The site examined here, on the HTH luxR-type domain-containing protein, posed a problem of charge set against greasiness. Its two helices present a dense cluster of arginines, which favors acidic partners, but between them lies a short loop of small and nonpolar residues that offers little beyond its backbone and a shallow hydrophobic surface. Domains of this family typically bind DNA, which fits so basic a face. A binder must therefore neutralize charge without giving up nonpolar contact. None of the antibodies discussed was made or tested; structures and binding outcomes alike are computed predictions.

Target sequence: MTARPENCVDLSAVGDDDRKILNLLYAGFSDASIARRLGVGHRTVQRRVQRLMEQLRANGRVALGARAQELGLLRAMRPPYETGGHPLERTPSRNP

The starting binder was an antibody Fv, numbered sequentially along each chain: VH: QVQLQESGPGLVKPSETLSLTCTVSGGSISIENWTWIRQPPGKGLEWIGYITFIGLPFYNPSLKSRVTISVDTSKSQFSLKLSSVTAADTAVYYCATSISISEGGEVVMDVWGHGTTVTVSS VL: DIQMTQSPSSVSASVGDRVTITCRASQGIEDALAWYQQKPGKAPKLLIYAASNLASGVPSRFSGSGSGTDFTLTISSLQPEDFATYYCQQSFDLSRTFGQGTKVEIK

Here is the predicted structure of the unmutated complex.
């Protein structure tokens, strides 16, 4: 059931860094683990997650993941294994 | 105690690729983050990019189209490649490691290499 | 992108003087700021992290303050070995932006 246009979000305001955070969050990492993986402060991740919840109109982390998937933000991220030329693994490259 | 040493050709021709390696030795400290920084003669520090322990690189937007940073943890080495160099890429190149040293998880570069001079010249 | 602007570009001071260097971020970065000292021909050395915390082995005459957008490095009583260039660096976002540097010259 599509509601009023007021539920539209401007996806251009979601940058590449935000998409990295969303993908790691969707993969189930804690804010501390996301921070370590991105090389930033733990509080920085907390603030950005909160801002993304507001921008995407999500009430909580589960809702944020669902909204990110619904808006196609998770599939725009390139797989890590394309860099460096390593032999490919068959698992778990594209879990929906 | 962790030590860093930059290595690579000191002279690179214009339009070619600058390639440097940073070798990590000493200590048993866990290295979470590896950063490349450069300093043109008489000028300030400019970050080039960093790479985290999962192999995820982040690049200075002004250089992003020309930069590749990679890590080989089995050799305790990380690499910088900068393509299509010009005289403007002449600089001292440093590698640095960073760890979170504050309760807030702020990332700092607390161990630096000695630097290696790269000159881009015909 | 977060821009870091230092002032002054250089300062000339006598031994014993109080020296103050400022760094301004183009947006709020909370306390995600570090200060580095670089002596001629040497790699930079970490002085201050998280805006106000002294790194190990740094003399107590160095102090940092500020949060948000405006930050200050202070040398309370300048010593001959403090002749160097000082850089601020933010780590608030997924970058490592440096200020352009401040050169401290000893008369």
């Amino acid at each position: 059931m599509t509601a009023r246009p007021e539920n539209c979000v401007d996806l251009s305001a979601v940058g590449d860094d935000d998409r990295k955070i969303l993908n790691l969050l969707y993969a189930g990492f804690s804010d501390a683990s996301i921070a370590r993986r991105l090389g930033v402060g733990h509080r920085t991740v907390q603030r950005r997650v909160q801002r993304l919840m507001e921008q995407l109109r999500a009430n909580g982390r589960v809702a944020l993941g669902a909204r990110a998937q619904e808006l196609g933000l998770l599939r725009a991220m390139r797989p890590p294994y394309e860099t460096g030329g390593h032999p490919l693994e068959r698992t778990p490259s594209r879990n929906p | 105690q962790v030590q860093l040493q930059e290595s690579g050709p000191g002279l690179v021709k214009p339009s070619e690729t600058l390639s440097l390696t940073c070798t990590v030795s000493g200590g048993s400290i866990s290295i979470e983050n590896w950063t490349w920084i450069r300093q043109p003669p008489g000028k300030g520090l400019e970050w080039i990019g960093y790479i985290t322990f999962i192999g995820l690189p982040f690049y200075n937007p002004s250089l992003k189209s020309r930069v590749t940073i990679s890590v080989d943890t089995s050799k305790s080495q990380f690499s910088l490649k900068l393509s299509s160099v010009t005289a403007a890429d002449t600089a001292v190149y440093y590698c640095a490691t960073s760890i979170s040293i504050s309760e807030g998880g702020e990332v700092v570069m607390d161990v630096w290499g000695h630097g290696t001079t790269v000159t881009v010249s015909s | 992108d977060i821009q870091m602007t230092q002032s002054p570009s250089s300062v000339s001071a006598s031994v014993g003087d109080r020296v103050t260097i400022t760094c301004r971020a183009s947006q709020g970065i909370e306390d995600a700021l570090a200060w580095y000292q670089q002596k001629p021909g040497k790699a930079p050395k970490l002085l201050i992290y998280a805006a106000s915390n002294l790194a190990s082995g740094v003399p107590s005459r160095f102090s940092g303050s500020g949060s948000g957008t405006d930050f200050t490095l202070t040398i309370s009583s300048l010593q001959p070995e403090d002749f160097a260039t000082y850089y601020c660096q933010q780590s608030f976002d997924l970058s490592r932006t440096f200020g352009q540097g401040t050169k401290v010259e000893i008369k």

In the starting model, VH Glu32 formed a salt bridge with target Arg36, and VL Glu30 formed one with target Arg47. VH Phe53 and Ile54 lay against target Arg37, VH Phe58 covered target Lys20 and Leu38, and VL Leu94 rested on target Asp17, Leu38 and Val40. VH Tyr50 and Thr52 hydrogen-bonded to the target backbone at Leu38 and Arg37.

Introducing VH Asn33His, Thr52Glu and Phe53Glu together gave a large predicted decline in binding, and the starting design remained the incumbent. Asn33, in CDR-H1, had only grazed target Gly39. In CDR-H2, Thr52 had bonded to the Arg37 backbone and Phe53 had packed against Arg36 and Arg37. The variant had no reliable modelled interface to compare. Although glutamate is opposite in charge to arginine, it probably could not replace the nonpolar contact of Phe53.

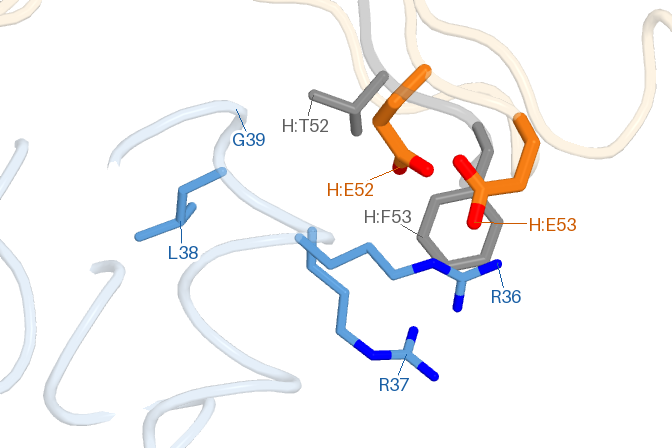
VH Phe53Glu and Thr52Glu near target Arg36, Arg37, Leu38 and Gly39, with old side chains in gray, new ones in orange and target residues in blue. The close-ups each come from a single predicted structure, whose polar contacts are dashed; the text counts only contacts that most of the models share.

Candidly, the variant with VH Phe53Leu and VL Leu94Glu looked like a step backward, and a large one by prediction; the incumbent stood. Phe53 had covered target Arg36 and Arg37, while Leu94, in CDR-L3, had covered Asp17, Leu38 and Val40. The new contacts could not be read with confidence. A likely contributor was the glutamate, which would bring negative charge towards Asp17 and a polar group towards two nonpolar residues.

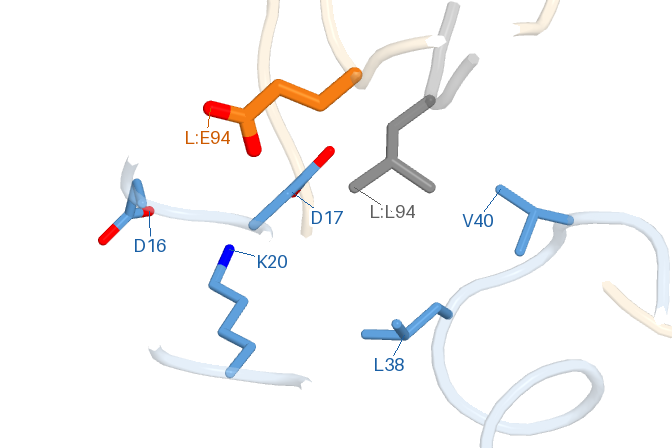
VL Leu94Glu near target Asp16, Asp17, Lys20, Leu38 and Val40.

Against the target, the variant carrying VH Ile54Tyr, VH Phe58Asn and VL Phe92Gln was predicted to be a worse binder than the incumbent, which was kept. Ile54 had packed on target Arg37 and Phe58 on Lys20 and Leu38, both from CDR-H2. Phe92, in CDR-L3, had lain against Arg47, with its backbone bonded to Thr44. No trustworthy arrangement replaced these. The loss of two aromatic rings to polar amides may have been costly, though the three substitutions were not separated.

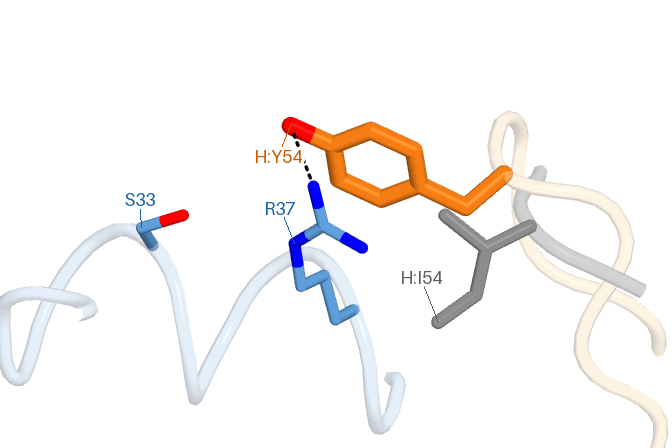
VH Ile54Tyr near target Ser33 and Arg37.

With VH Phe58Leu and VL Arg96Gly, the binder was predicted to bind the target less tightly, and the incumbent was unchanged. Phe58 had covered target Lys20 and Leu38; Arg96, in CDR-L3, had hydrogen-bonded to the Gly39 backbone. The model gave no dependable view of the altered interface. Glycine has no side chain with which to make the Arg96 bond, so that contact at least was presumably forfeited.

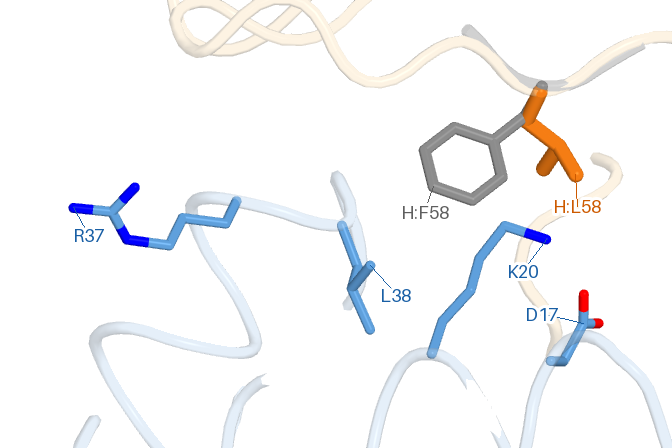
VH Phe58Leu near target Asp17, Lys20, Arg37 and Leu38.

Introducing VH Ser100Tyr, VH Gly104Asp and VL Glu30Asp gave a predicted improvement in binding, and all three were carried forward in a new incumbent. Ser100, in CDR-H3, had made no steady contact, whereas Tyr100 hydrogen-bonded to target His42. Asp104, like the glycine before it, made only slight contact. In CDR-L1, the acidic residue at position 30 exchanged its salt bridge with Arg47 for one with Arg51. The binder also shifted: VH Asn33 now bonded to the Gly39 backbone, and the VH Gly105 backbone to those of His42 and Arg43, while Thr52 lost its bond to the Arg37 backbone and both Thr52 and Phe53 lost their packing on Arg37. The new polar contacts plausibly outweighed those losses, but no single substitution can be credited.

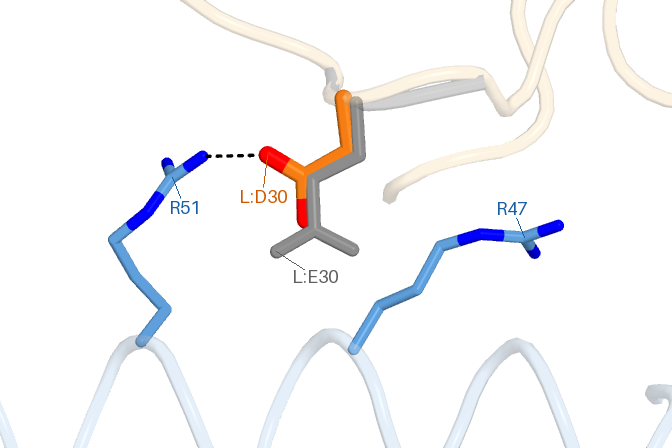
VL Glu30Asp near target Arg47 and Arg51.

On a frank reading, the variant with VH Ser30Ala and Trp34Leu looked like a step backward in predicted binding, so the incumbent was retained. Both positions lie in CDR-H1. Ser30 had only brushed target Arg94, and Ala30 made similarly slight contact with Glu89 and Arg90; residue 34 touched nothing steadily in either model. The binder moved, regaining the Thr52 bond to the Arg37 backbone but losing those of Asn33 and Gly105. Direct contacts at the substituted positions do not explain the result.

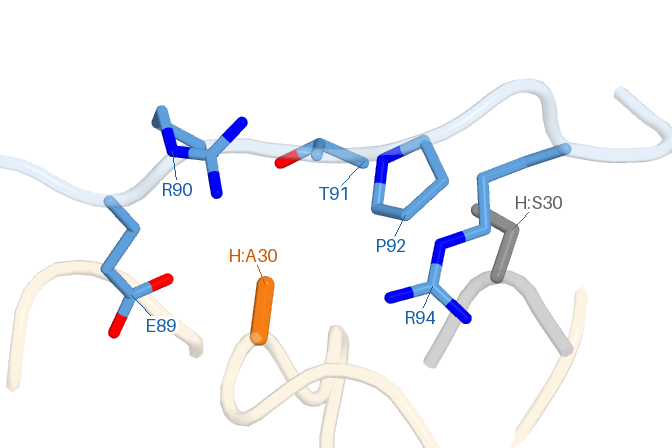
VH Ser30Ala near target Glu89, Arg90, Thr91, Pro92 and Arg94.

Against the target, the variant combining VH Phe53Tyr, VH Glu106Tyr and VL Ile29Glu was predicted to be a worse binder than the incumbent, which stayed in place. Tyr53 packed on both Arg36 and Arg37, where Phe53 had reached only Arg36. Glu106, in CDR-H3, had formed salt bridges with Arg43 and Arg47; Tyr106 kept only a hydrogen bond to Arg43. Residue 29 of CDR-L1 remained peripheral. With the shift, VH Tyr50 lost its bond to the Leu38 backbone, although Thr52 recovered its own to Arg37. Replacing an acid with a neutral residue between two arginines was a probable cost.

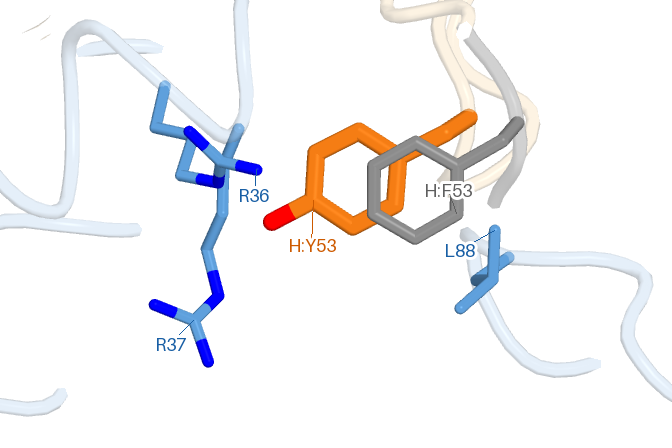
VH Phe53Tyr near target Arg36, Arg37 and Leu88.

With VH Ile29Leu, Phe53Tyr and Glu106Leu, the binder was predicted to bind the target much less tightly, and the incumbent survived. Ile29, in CDR-H1, had made no steady contact. Phe53 had packed on target Arg36, and Glu106 had bridged Arg43 and Arg47. The replacement contacts were too uncertain to interpret, but leucine carries no charge and could not have preserved the salt bridges.

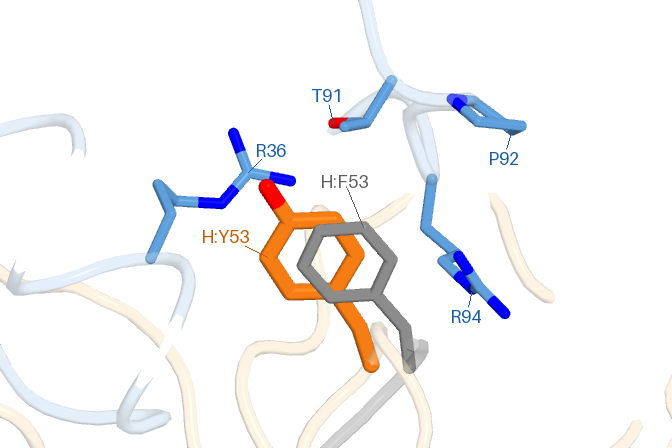
VH Phe53Tyr near target Arg36, Thr91, Pro92 and Arg94.

Introducing VH Ile31Asn, Phe58Leu and Glu106Arg produced a large predicted decline in binding, leaving the incumbent as it was. Ile31, in CDR-H1, had only skimmed target Arg94, while Phe58 had packed on Leu38. Glu106 had been the charged partner of Arg43 and Arg47. No firm interface was modelled for the variant. Arginine at 106 would place like charges together, a plausible source of repulsion.

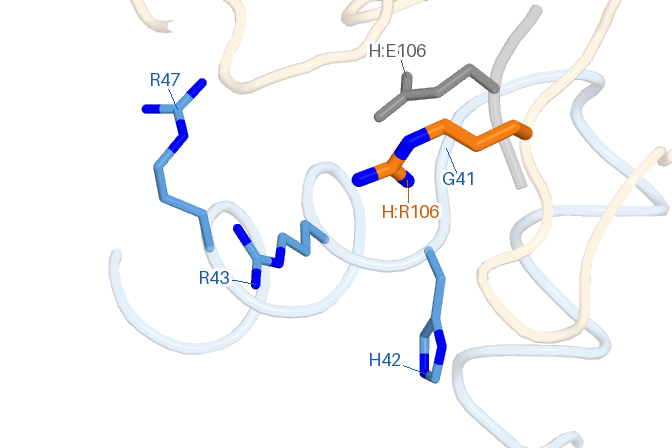
VH Glu106Arg near target Gly41, His42, Arg43 and Arg47.

In plain terms, the variant with VL Asp30Leu and Asp31Arg looked like a step backward, with a large predicted loss; the incumbent was kept. In CDR-L1, Asp30 had formed a salt bridge with target Arg51, and Asp31 had formed them with Arg43 and Arg47. The variant's own contacts could not be established. One substitution removed a negative charge and the other reversed one beside a basic helix, which probably suited this surface poorly.

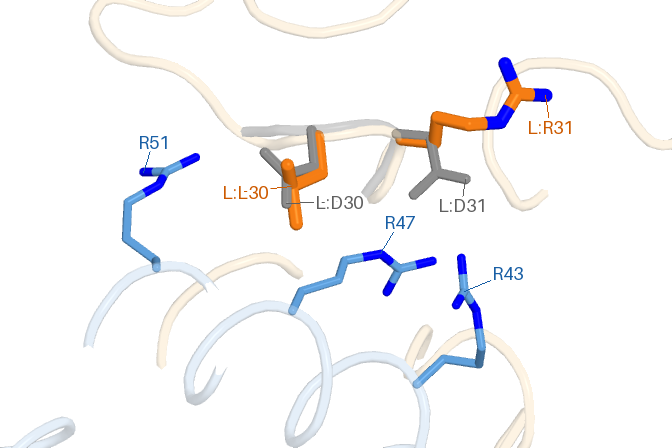
VL Asp30Leu and Asp31Arg near target Arg43, Arg47 and Arg51.

Against the target, the variant with VH Phe58Leu and Val107Thr was predicted to be a far worse binder than the incumbent, which remained. Phe58 had packed on target Leu38, and Val107, in CDR-H3, on Val40 and Gly41. Nothing reliable could be said of the new contacts. Both replacements reduced nonpolar surface facing a nonpolar part of the target, a reasonable though unseparated explanation.

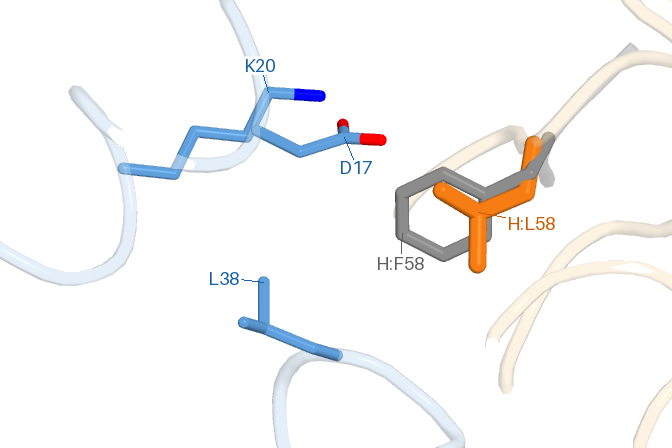
VH Phe58Leu near target Asp17, Lys20 and Leu38.

With VH Ile29Met, VH Trp34Asp and VL Ser91Asn, the binder was predicted to bind the target much less tightly, and the incumbent held. Neither VH residue had made steady contact, and VL Ser91, in CDR-L3, had merely grazed target Thr44. The variant yielded no dependable interface, and the earlier contacts do not account for so large a loss.

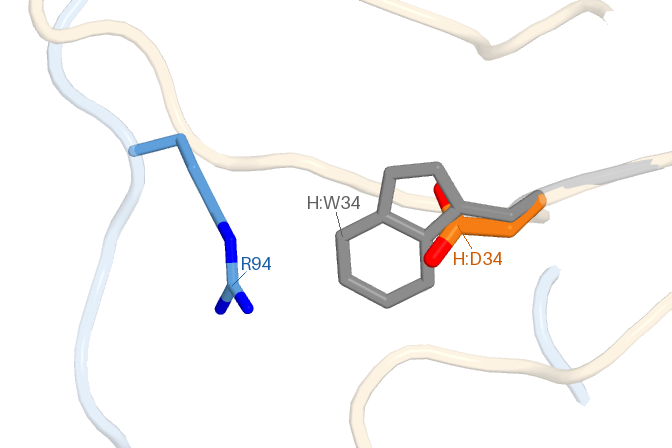
VH Trp34Asp near target Arg94.

Introducing VH Ser102Asp, VH Val107Pro and VL Asp93Ser gave a predicted improvement in binding, and the three substitutions entered a new incumbent. Residue 102, in CDR-H3, made no steady contact before or after. Pro107 packed on target Gly39 and Val40 where valine had covered Val40 and Gly41, so the position stayed nonpolar. In CDR-L3, Asp93 had only brushed Asp17 and Arg48, whereas Ser93 hydrogen-bonded to Asp17; removing a like charge there may have helped. The binder shifted again, restoring the Thr52 contacts with Arg37 and the Phe58 packing on Lys20, at the expense of the Asn33 and Gly105 hydrogen bonds. The contributions were not separated.

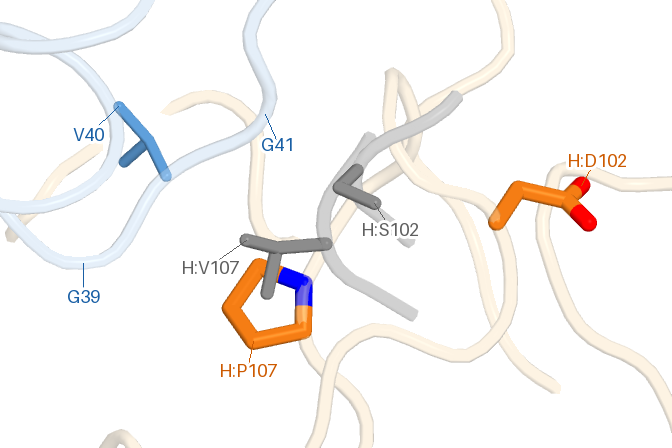
VH Val107Pro and Ser102Asp near target Gly39, Val40 and Gly41.

Taken at face value, the variant with VH Ile54Arg and VL Ala32Ile looked like a step backward, with a large predicted loss, and it was not carried forward. Ile54 had packed on target Arg37; Arg54 instead set a like charge close to it, a probable penalty. Ile32, in CDR-L1, gained packing on Thr44, and Asn33 regained its bond to the Gly39 backbone, but Thr52 lost its bond to the Arg37 backbone and its packing on Arg37 and Leu38.

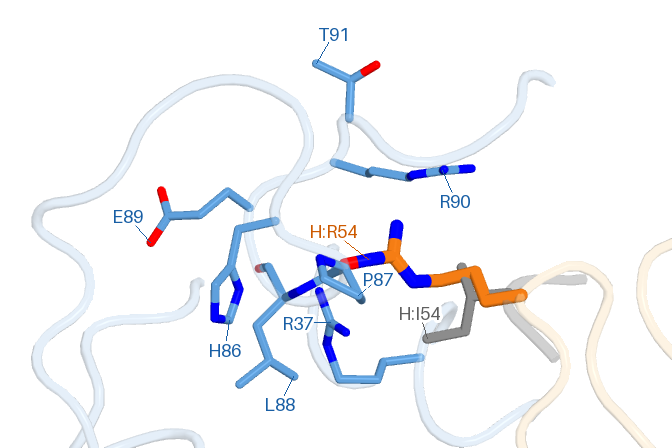
VH Ile54Arg near target Arg37, His86, Pro87, Leu88, Glu89, Arg90 and Thr91.

Against the target, the variant with VH Asn33Gln and VL Phe92Tyr was predicted to be a better binder than the incumbent, and it took that place. Asn33 had only grazed target Gly39; Gln33 packed on it and hydrogen-bonded to its backbone. Tyr92 kept the packing of Phe92 on Thr44 and Arg48, kept the backbone bond to Arg48, and added a hydrogen bond to Arg51. VL Asp30 also regained its salt bridge with Arg51, while VH Pro107 lost its contact with Gly39. Added polar reach without loss of the aromatic ring is a plausible reason, though the two changes were made together.

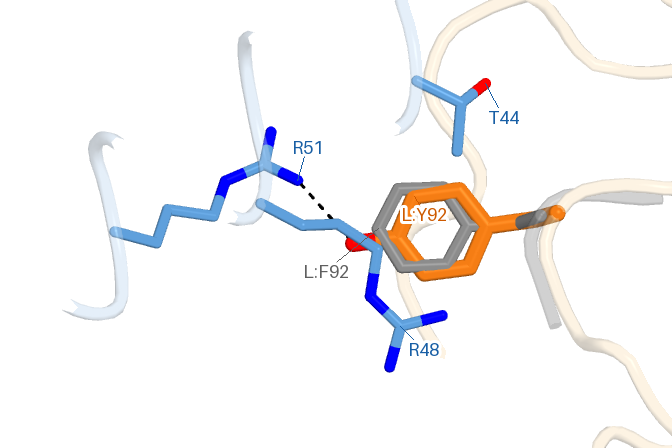
VL Phe92Tyr near target Thr44, Arg48 and Arg51.

This last incumbent was the best design overall, predicted to bind far better than the start. It combined VH Asn33Gln, Ser100Tyr, Ser102Asp, Gly104Asp and Val107Pro with VL Glu30Asp, Phe92Tyr and Asp93Ser: VH: QVQLQESGPGLVKPSETLSLTCTVSGGSISIEQWTWIRQPPGKGLEWIGYITFIGLPFYNPSLKSRVTISVDTSKSQFSLKLSSVTAADTAVYYCATSIYIDEDGEPVMDVWGHGTTVTVSS VL: DIQMTQSPSSVSASVGDRVTITCRASQGIDDALAWYQQKPGKAPKLLIYAASNLASGVPSRFSGSGSGTDFTLTISSLQPEDFATYYCQQSYSLSRTFGQGTKVEIK

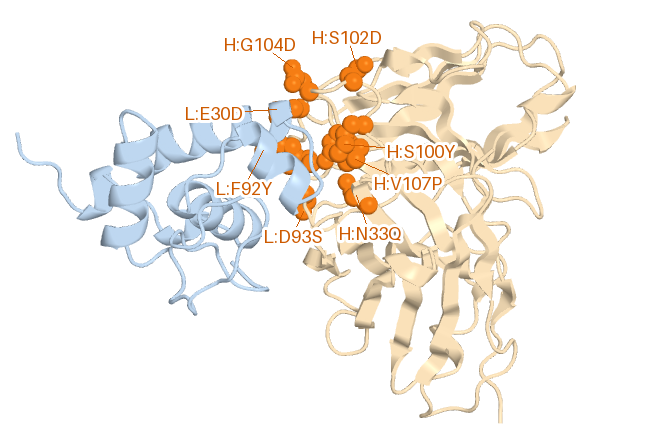
The whole final complex, with the target in pale blue, the binder in pale orange and the side chains that differ from the start as orange spheres.

Taken together, the predictions favored a binder that places acids beside the arginines and keeps nonpolar side chains over the loop. Aspartate at VL 30 and 31 answered target Arg43, Arg47 and Arg51. Glutamate at VH 106 was never replaced without loss, although in the final model it hydrogen-bonded to Thr44 and the Gly41 backbone instead of bridging arginines. Acids were not welcome everywhere, however: glutamates at VH 52 and 53 accompanied a large loss, as did one at VL 94, near Asp17.

Nonpolar residues were favored at VH 54, 58 and 107 and at VL 94, with phenylalanine the best residue tried at VH 53 and 58. At VL 92 an aromatic ring with a polar group fared best, and at VH 33 a glutamine able to reach the Gly39 backbone. VH Thr52 and VL Arg96 also supplied bonds to the target backbone that seem worth keeping. The predictions advise against basic side chains facing the arginines, and against disturbing VH Trp34 even though it does not touch the target. Because every variant combined substitutions, these remain preferences for each position, not measured contributions.